The starting design was a 66-residue minibinder set against a tyrosine-specific protein phosphatase domain-containing protein from Chloroflexota.

Target sequence: MTVKQNKLDKERLFLTPFSYWVEDNMLAAGEYPGNQYSFNPATTLATLAHQFVAMKRYGLGVNNFASWKISKLLDAGITTFIDLTMDRERPRYEPMLHRERRRRGKRTEYYRFPIIDRNIPETHVMNNILDLIDQKISDGESVYVHCFRGLGRTGIVVACYLIRKGMPNEEALKYIPNLRKGVAGDFRASPETDIQRQFVLNWNDKD

Starting binder: MSSDKPIILNPKPGESPAEYLARAIELRIDTGREVQPLIDEGLITEDIFEEITDQLAAFDRWLKRN

The two are predicted to dock like this:
Amino acid sequence: MTVKQNKLDKERLFLTPFSYWVEDNMLAAGEYPGNQYSFNPATTLATLAHQFVAMKRYGLGVNNFASWKISKLLDAGITTFIDLTMDRERPRYEPMLHRERRRRGKRTEYYRFPIIDRNIPETHVMNNILDLIDQKISDGESVYVHCFRGLGRTGIVVACYLIRKGMPNEEALKYIPNLRKGVAGDFRASPETDIQRQFVLNWNDKD
Amino acid sequence: MSSDKPIILNPKPGESPAEYLARAIELRIDTGREVQPLIDEGLITEDIFEEITDQLAAFDRWLKRN
């Protein structure tokens, strides 16, 4: 196996099974890196069953799975985390992120741009997100953008990023399944909702 | 999709609903076969069960590659 083939194999490896490179070593996207399976009335039984399997099969307790995800993202070179979830939507992962980054002697940055689940941001909010991504990439950093599942809200940002880079709007939407091939839940739509897809189709990155 | 294809998994005496679902998830991961969860008993929706099993199965496949 050649050095070039080994590099391509690494570039096709997922950061975690729940994340993907939008642009290799620059922008990654995926699911919430913290405790995704917090207790709530709608999912309590499923959450407990997931935790039983994770603990029994992999030795991963409540926080170990999230710590593992964060560790893999840091090891892949992610230094900026963009959280699209609403405040209190999920348990905060920033303390865990700060612990893991200190262990690696790295600085990381965390930004929250809350978008209501299954909904769209204001135009200026999307521009601010994309401008931040562009700034960090131009500084030589790697960015991870996420919501809860990495589908809806994250899908809008990924599509609008591709449009800013010159991809036609309809092509950007059709390209996301290629980026997500092999990621957990890759059969699910990203973006998730019709209003989200229309936001992308109507997105005008000209100012 | 025919229900005669999925594996039928019965609860054990004294098994909690969470323990039962955990066995169903593991069976799905281990065999790759559809497991008929007891949706009619109100334990879980098919969509939520599929999401959880796919996420754990993807994690399992990732660990085996690394």

All structures and binding outcomes here were computed, not measured.

The binder's first helix lay along target Leu45, Ala49, Phe52 and Val53, while its Glu26 and Asp30 formed salt bridges with the target's Lys56/Arg57 patch. On the second helix, binder Gln55 hydrogen-bonded to target Glu31 and Tyr37, and binder Phe59 and Trp62 met a largely aromatic surface around target Trp68.

## Candidate 1

Swapping in Leu56Phe + Leu63Arg gave a stronger predicted binder. The larger ring at binder position 56 kept target His50 and Val53 and also reached Ala54 and Tyr58, while binder Arg63 only grazed Tyr58, where leucine had packed. Broader packing may have helped, though neither change was isolated. This became the current lead.

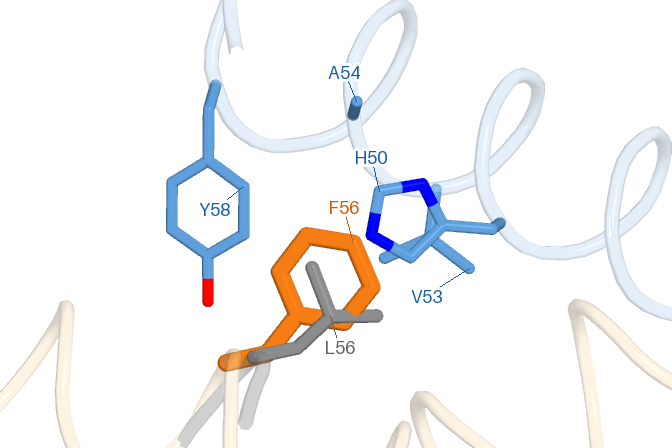
Leu56Phe beside target His50, Val53, Ala54 and Tyr58, with the old side chain gray, the new one orange and target residues blue. Only one of the repeated predictions is pictured each time, with dashes for its possible hydrogen bonds; the text follows the consensus of the predictions, so the two can differ.

## Candidate 2

Glu19Asp + Glu26Asp + Phe56Leu amounted to a predicted downgrade to binding. All three side chains shrank: binder Asp19 lost target Phe52, Asp26 traded packing against target Val53 for a salt bridge with Lys56, and Leu56 retained only target Val53. Thinner packing plausibly outweighed the bridge, and the current lead stayed.

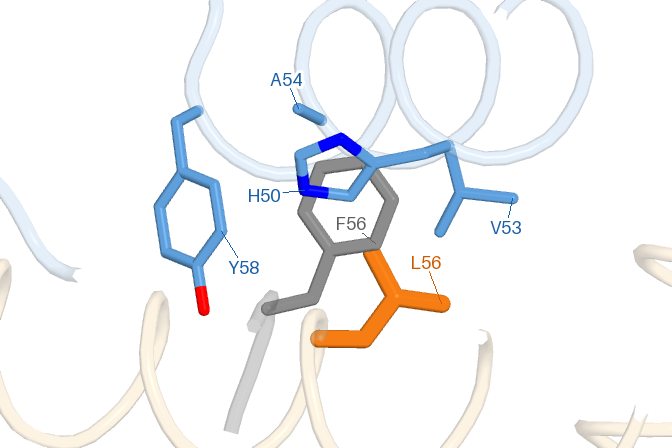
Phe56Leu beside target His50, Val53, Ala54 and Tyr58.

## Candidate 3

In the Asp30Glu + Ile52Lys + Phe59Arg mutant, predicted binding was greatly diminished. The binder could not be placed reliably, leaving its new contacts unknown. Its Ile52 had rested against target Tyr37, Ala46 and His50, and its Phe59 among target Phe18, Tyr58, Phe65 and Trp68. Charged replacements probably suited these largely nonpolar sites poorly.

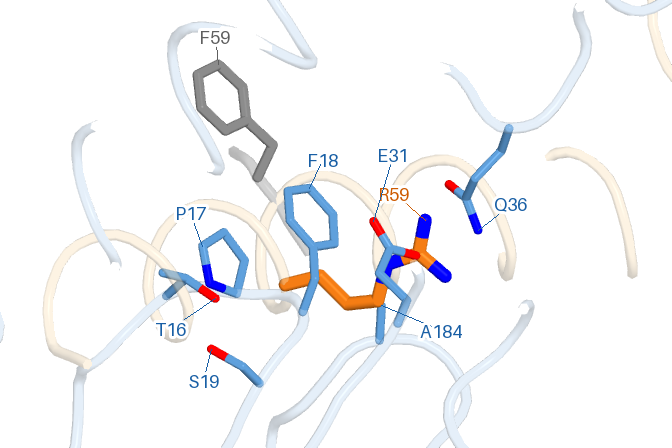
Phe59Arg laid onto the earlier design's pose, near target Pro17, Phe18, Glu31 and Gln36.

## Candidate 4

The predicted effect of Asp30Glu + Ile48Pro + Asp60Glu on binding was strongly negative. Contacts did not explain it: the lengthened acids kept their respective target partners, Arg57 and Tyr58, and binder Pro48 met target Ala46. Proline, which lacks a backbone NH, may have strained the second helix.

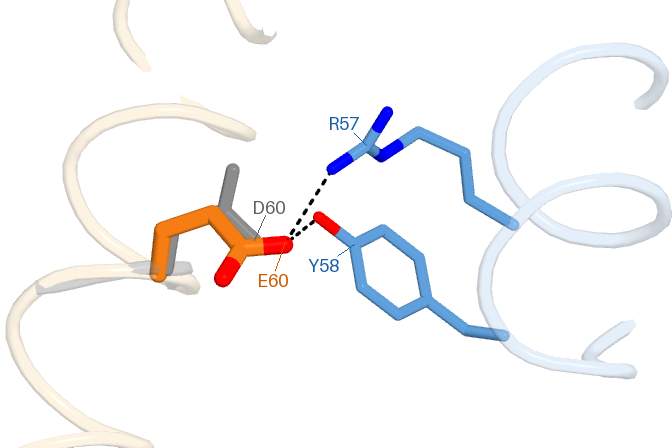
Asp60Glu beside target Arg57 and Tyr58.

## Candidate 5

The Glu51Asp + Ile52Trp + Gln55Met variant was modelled as a far weaker binder than the current lead, with no dependable bound arrangement. Binder Glu51 had paired with target Arg149, and binder Gln55 had hydrogen-bonded to target Glu31 and Gln36. Aspartate has less reach, methionine cannot replace those hydrogen bonds, and tryptophan may have crowded position 52.

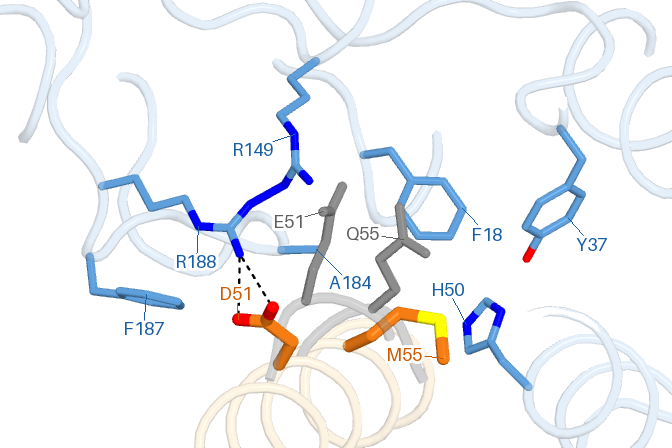
Gln55Met and Glu51Asp near target Phe18, Tyr37, His50 and Arg149.

## Candidate 6

With Glu46Arg + Gln55His + Phe56Leu, the binder's predicted hold was tighter. Binder His55 kept glutamine's contacts with target Phe18, Glu31 and Gln36, adding packing against Phe65 and a hydrogen bond to His50. A polar ring seemed well matched to this part-aromatic, part-polar pocket. Binder Leu56 gave up target Ala54 and Tyr58, and position 46 remained without a steady partner. All three changes were carried forward.

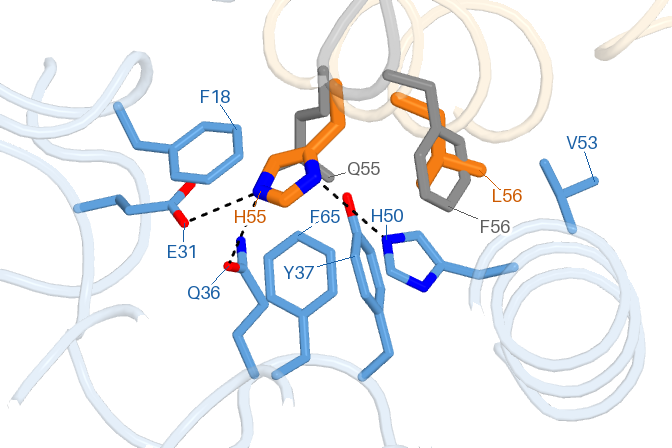
Gln55His and Phe56Leu among target Phe18, Glu31, Gln36, His50, Val53 and Phe65.

## Candidate 7

Swapping in Glu19His + Asp30Phe + Ile52Thr left a much weaker predicted binder. Binder His19 still lay against target Phe52, but binder Phe30 could only pack against target Arg57, forfeiting the salt bridge. The smaller, polar Thr52 of the binder touched target His50 instead of Tyr37 and Ala46. Either loss could have mattered.

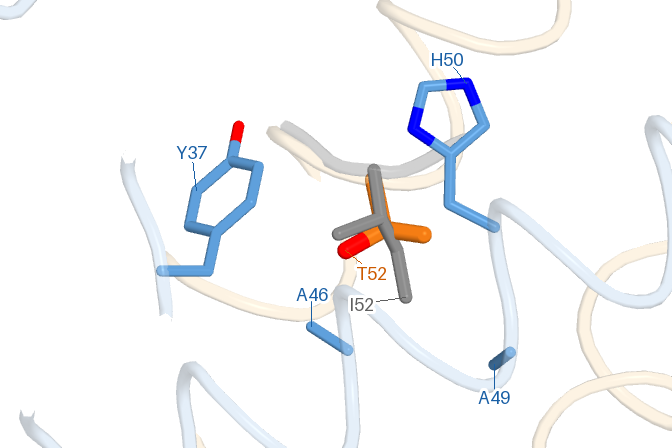
Ile52Thr beside target Tyr37, Ala46, Ala49 and His50.

## Candidate 8

Asp30Glu + His55Ala came out as a large downgrade to computed binding. Binder Glu30 lost the bridge to target Arg57. Binder Ala55 gave up histidine's hydrogen bonds and sat against target Ala49, His50 and Val53 as the whole binder shifted, suggesting that the lost polar contacts had helped position it.

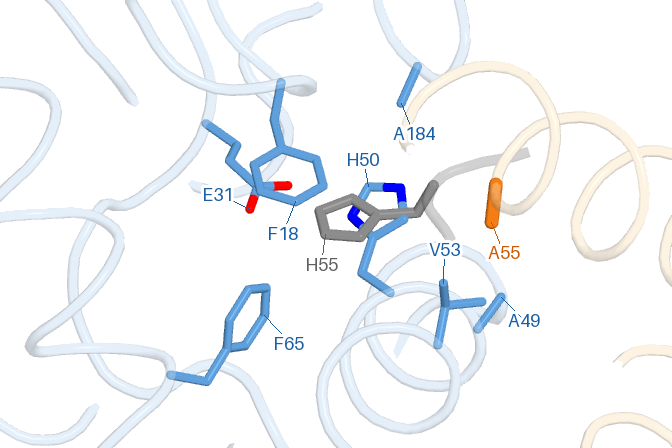
His55Ala with target Phe18, Glu31, Ala49, His50 and Val53.

## Candidate 9

For the Ile48Met + Asp54Leu mutant, modelled binding was sharply diminished. Binder Met48 packed against target Tyr37, Thr43 and Ala46, where isoleucine had only skimmed the surface. Binder Leu54 kept target Phe187 but lost aspartate's hydrogen bond to the Gly185 backbone, and binder Asp60 lost its bridge to target Arg57. Extra packing apparently could not offset these polar losses.

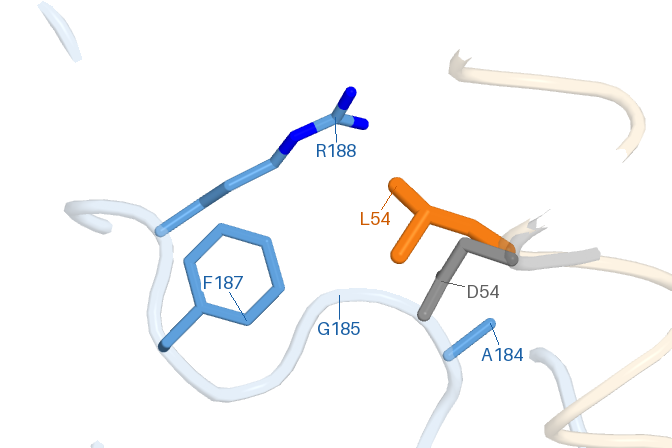
Asp54Leu beside target Ala184, Gly185, Phe187 and Arg188.

## Candidate 10

The computed effect of Ile29Val + His55Leu + Trp62Tyr on binding was heavily negative, and no trustworthy pose emerged. Binder Ile29 had been marginal, but leucine could not reproduce the hydrogen bonds of His55. Binder Trp62 had bonded to the target's Leu15 backbone while covering Pro17, Trp68 and Lys72, a geometry tyrosine may not match.

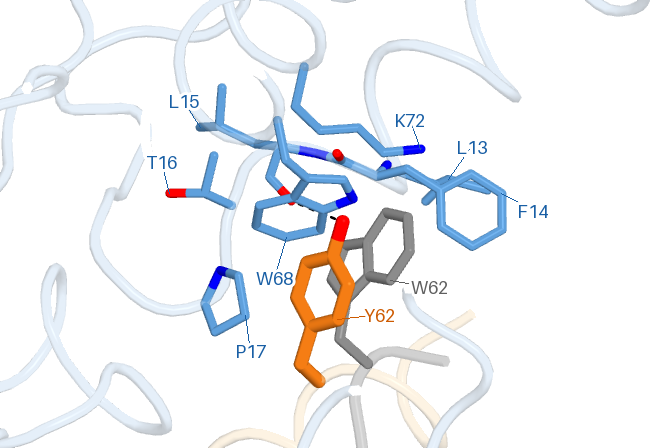
Trp62Tyr near target Leu15, Pro17, Trp68 and Lys72.

## Candidate 11

The His55Gln + Arg63Leu variant was predicted to bind far more weakly than the current lead. Both changes restored starting residues. Binder Leu63 met target Tyr58 as arginine had, whereas binder Gln55 kept target Phe18 and His50 but lost Phe65 and the hydrogen bonds to Glu31 and Gln36. That made position 55 the likelier cause.

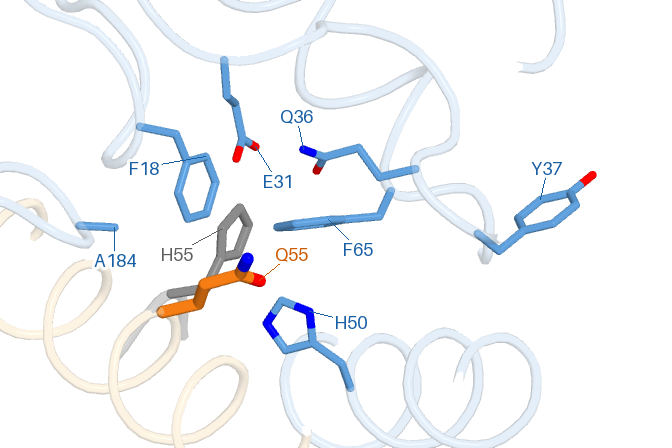
His55Gln among target Phe18, Glu31, Gln36, His50 and Phe65.

## Candidate 12

With Ile29Trp + Ile52Trp + Phe59Ile, the modelled hold was much looser. Binder Trp29 merely brushed target Arg57, and binder Trp52 exchanged target Tyr37 and Ala46 for Ala49 and His50. Binder Ile59 lost target Leu60 and Trp68, perhaps because its short, branched side chain could not span the pocket.

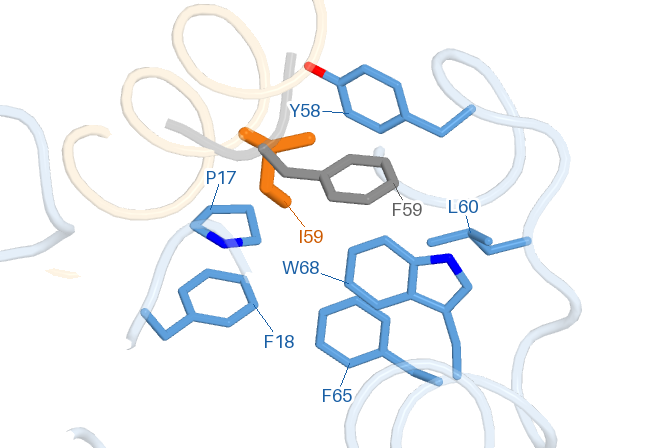
Phe59Ile among target Pro17, Phe18, Tyr58, Leu60, Phe65 and Trp68.

## Candidate 13

Swapping in Ala22Tyr + Asp30Glu produced a far weaker predicted binder. Binder Tyr22 packed against target Phe52 and Val53, which alanine had scarcely reached. However, binder Glu30 lost target Arg57, and binder Glu26 stopped packing against target Val53 and Lys56. The bulky ring may have displaced its neighbours.

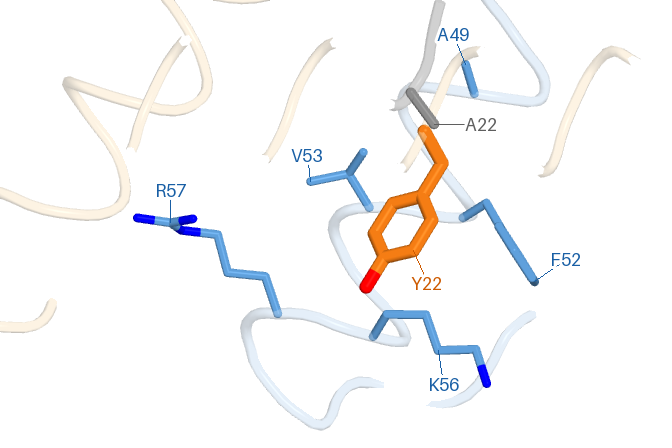
Ala22Tyr beside target Ala49, Phe52, Val53, Lys56 and Arg57.

## Candidate 14

Ala18Leu + Ile25Val + Ile48Glu counted as a predicted upgrade to binding. Binder Leu18 kept target Leu48 and traded Phe52 for Leu45 and Ala49, plausibly covering this hydrophobic ridge better than alanine. Binder Val25 retained target Val53, and binder Glu48 stayed peripheral. The three entered the current lead together, their separate contributions unresolved.

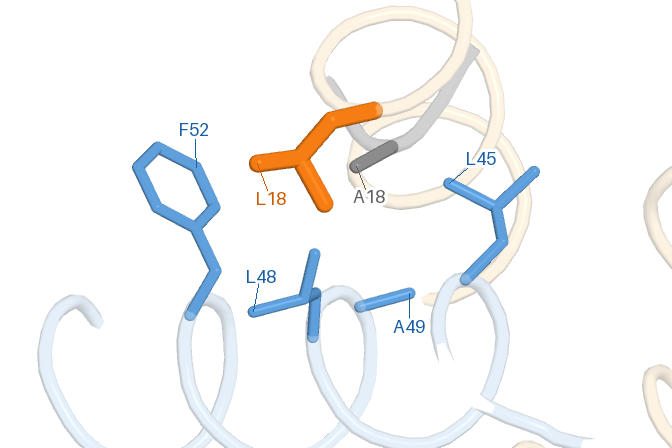
Ala18Leu beside target Leu45, Leu48, Ala49 and Phe52.

## Candidate 15

In the Arg46Pro + Arg63Leu mutant, predicted binding was roughly preserved. Binder position 46 still had no lasting target contact, and binder Leu63 took over the packing against target Tyr58. This tolerance further implicated the loss of His55 in candidate 11. Neither change was kept.

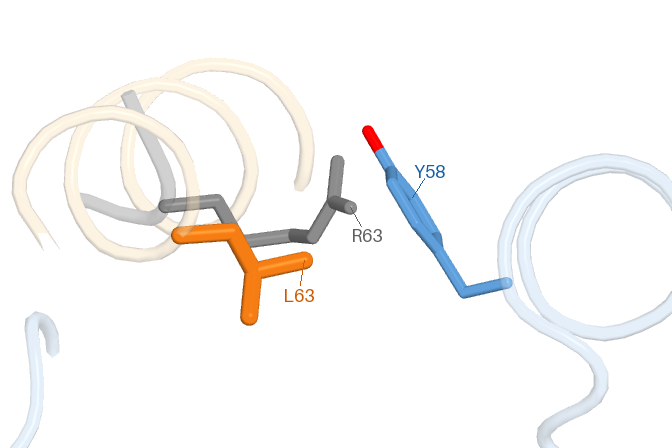
Arg63Leu beside target Tyr58.

## Candidate 16

With Ile52Val + Phe59Met, the predicted hold was neither appreciably tighter nor looser. Binder Val52 lost target Tyr37 but kept Ala46 and His50. Binder Met59 lost target Leu60 and Phe65 but, unlike isoleucine, still reached Trp68. These hydrophobic substitutes apparently sufficed, though they were not adopted.

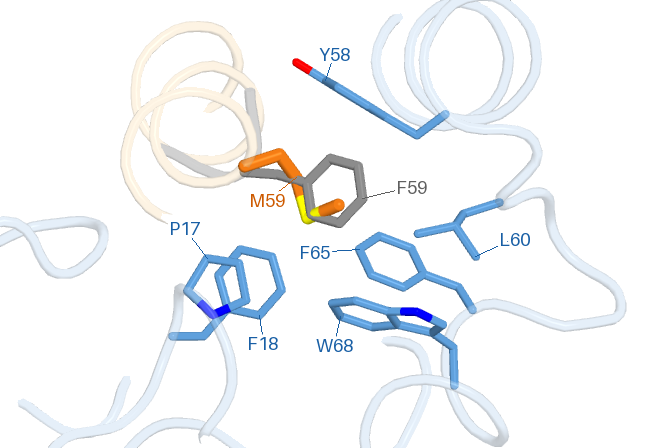
Phe59Met among target Pro17, Phe18, Tyr58, Leu60, Phe65 and Trp68.

## Final design

Candidate 14 was the overall best, with far better predicted binding than the start and a confidently modelled interface. It carried Ala18Leu + Ile25Val + Glu46Arg + Ile48Glu + Gln55His + Leu63Arg.

Final binder: MSSDKPIILNPKPGESPLEYLARAVELRIDTGREVQPLIDEGLITRDEFEEITDHLAAFDRWRKRN

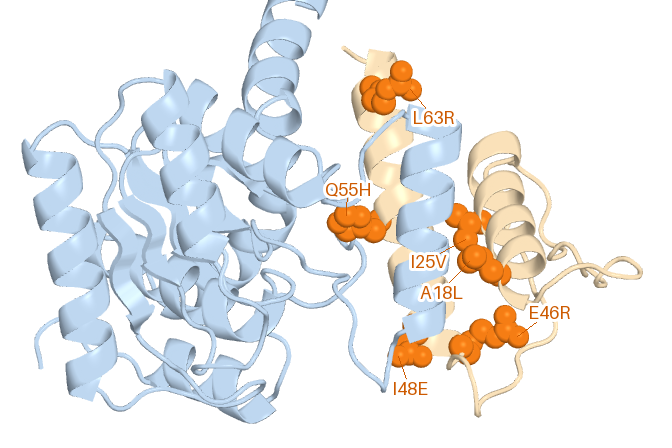
The final complex, with the target pale blue, the binder pale orange and side chains differing from the start as orange spheres.

## What the target wanted

The predictions favored histidine at binder position 55, hydrogen-bonding to target Glu31 and His50 amid aromatic rings. They also favored hydrophobic binder residues: Leu18 on the ridge around target Leu45, isoleucine or valine at 52, leucine or phenylalanine at 56, phenylalanine or methionine at 59, and Trp62 against target Trp68.

Acids completed the modelled interface. Binder Glu26, Asp30 and Asp60 surrounded target Arg57, binder Glu51 paired with target Arg149, and binder Asp54 met the target's Gly185 backbone. Binder positions 46 and 63 appeared permissive.

The predictions disfavored replacing binder Asp30, even with glutamate, or giving up Asp54 or His55. Charged, polar or bulky residues at 52, arginine or isoleucine at 59, proline at 48 and tyrosine at 22 or 62 also accompanied large predicted losses. Because changes always came in groups, each of these preferences remained an inference.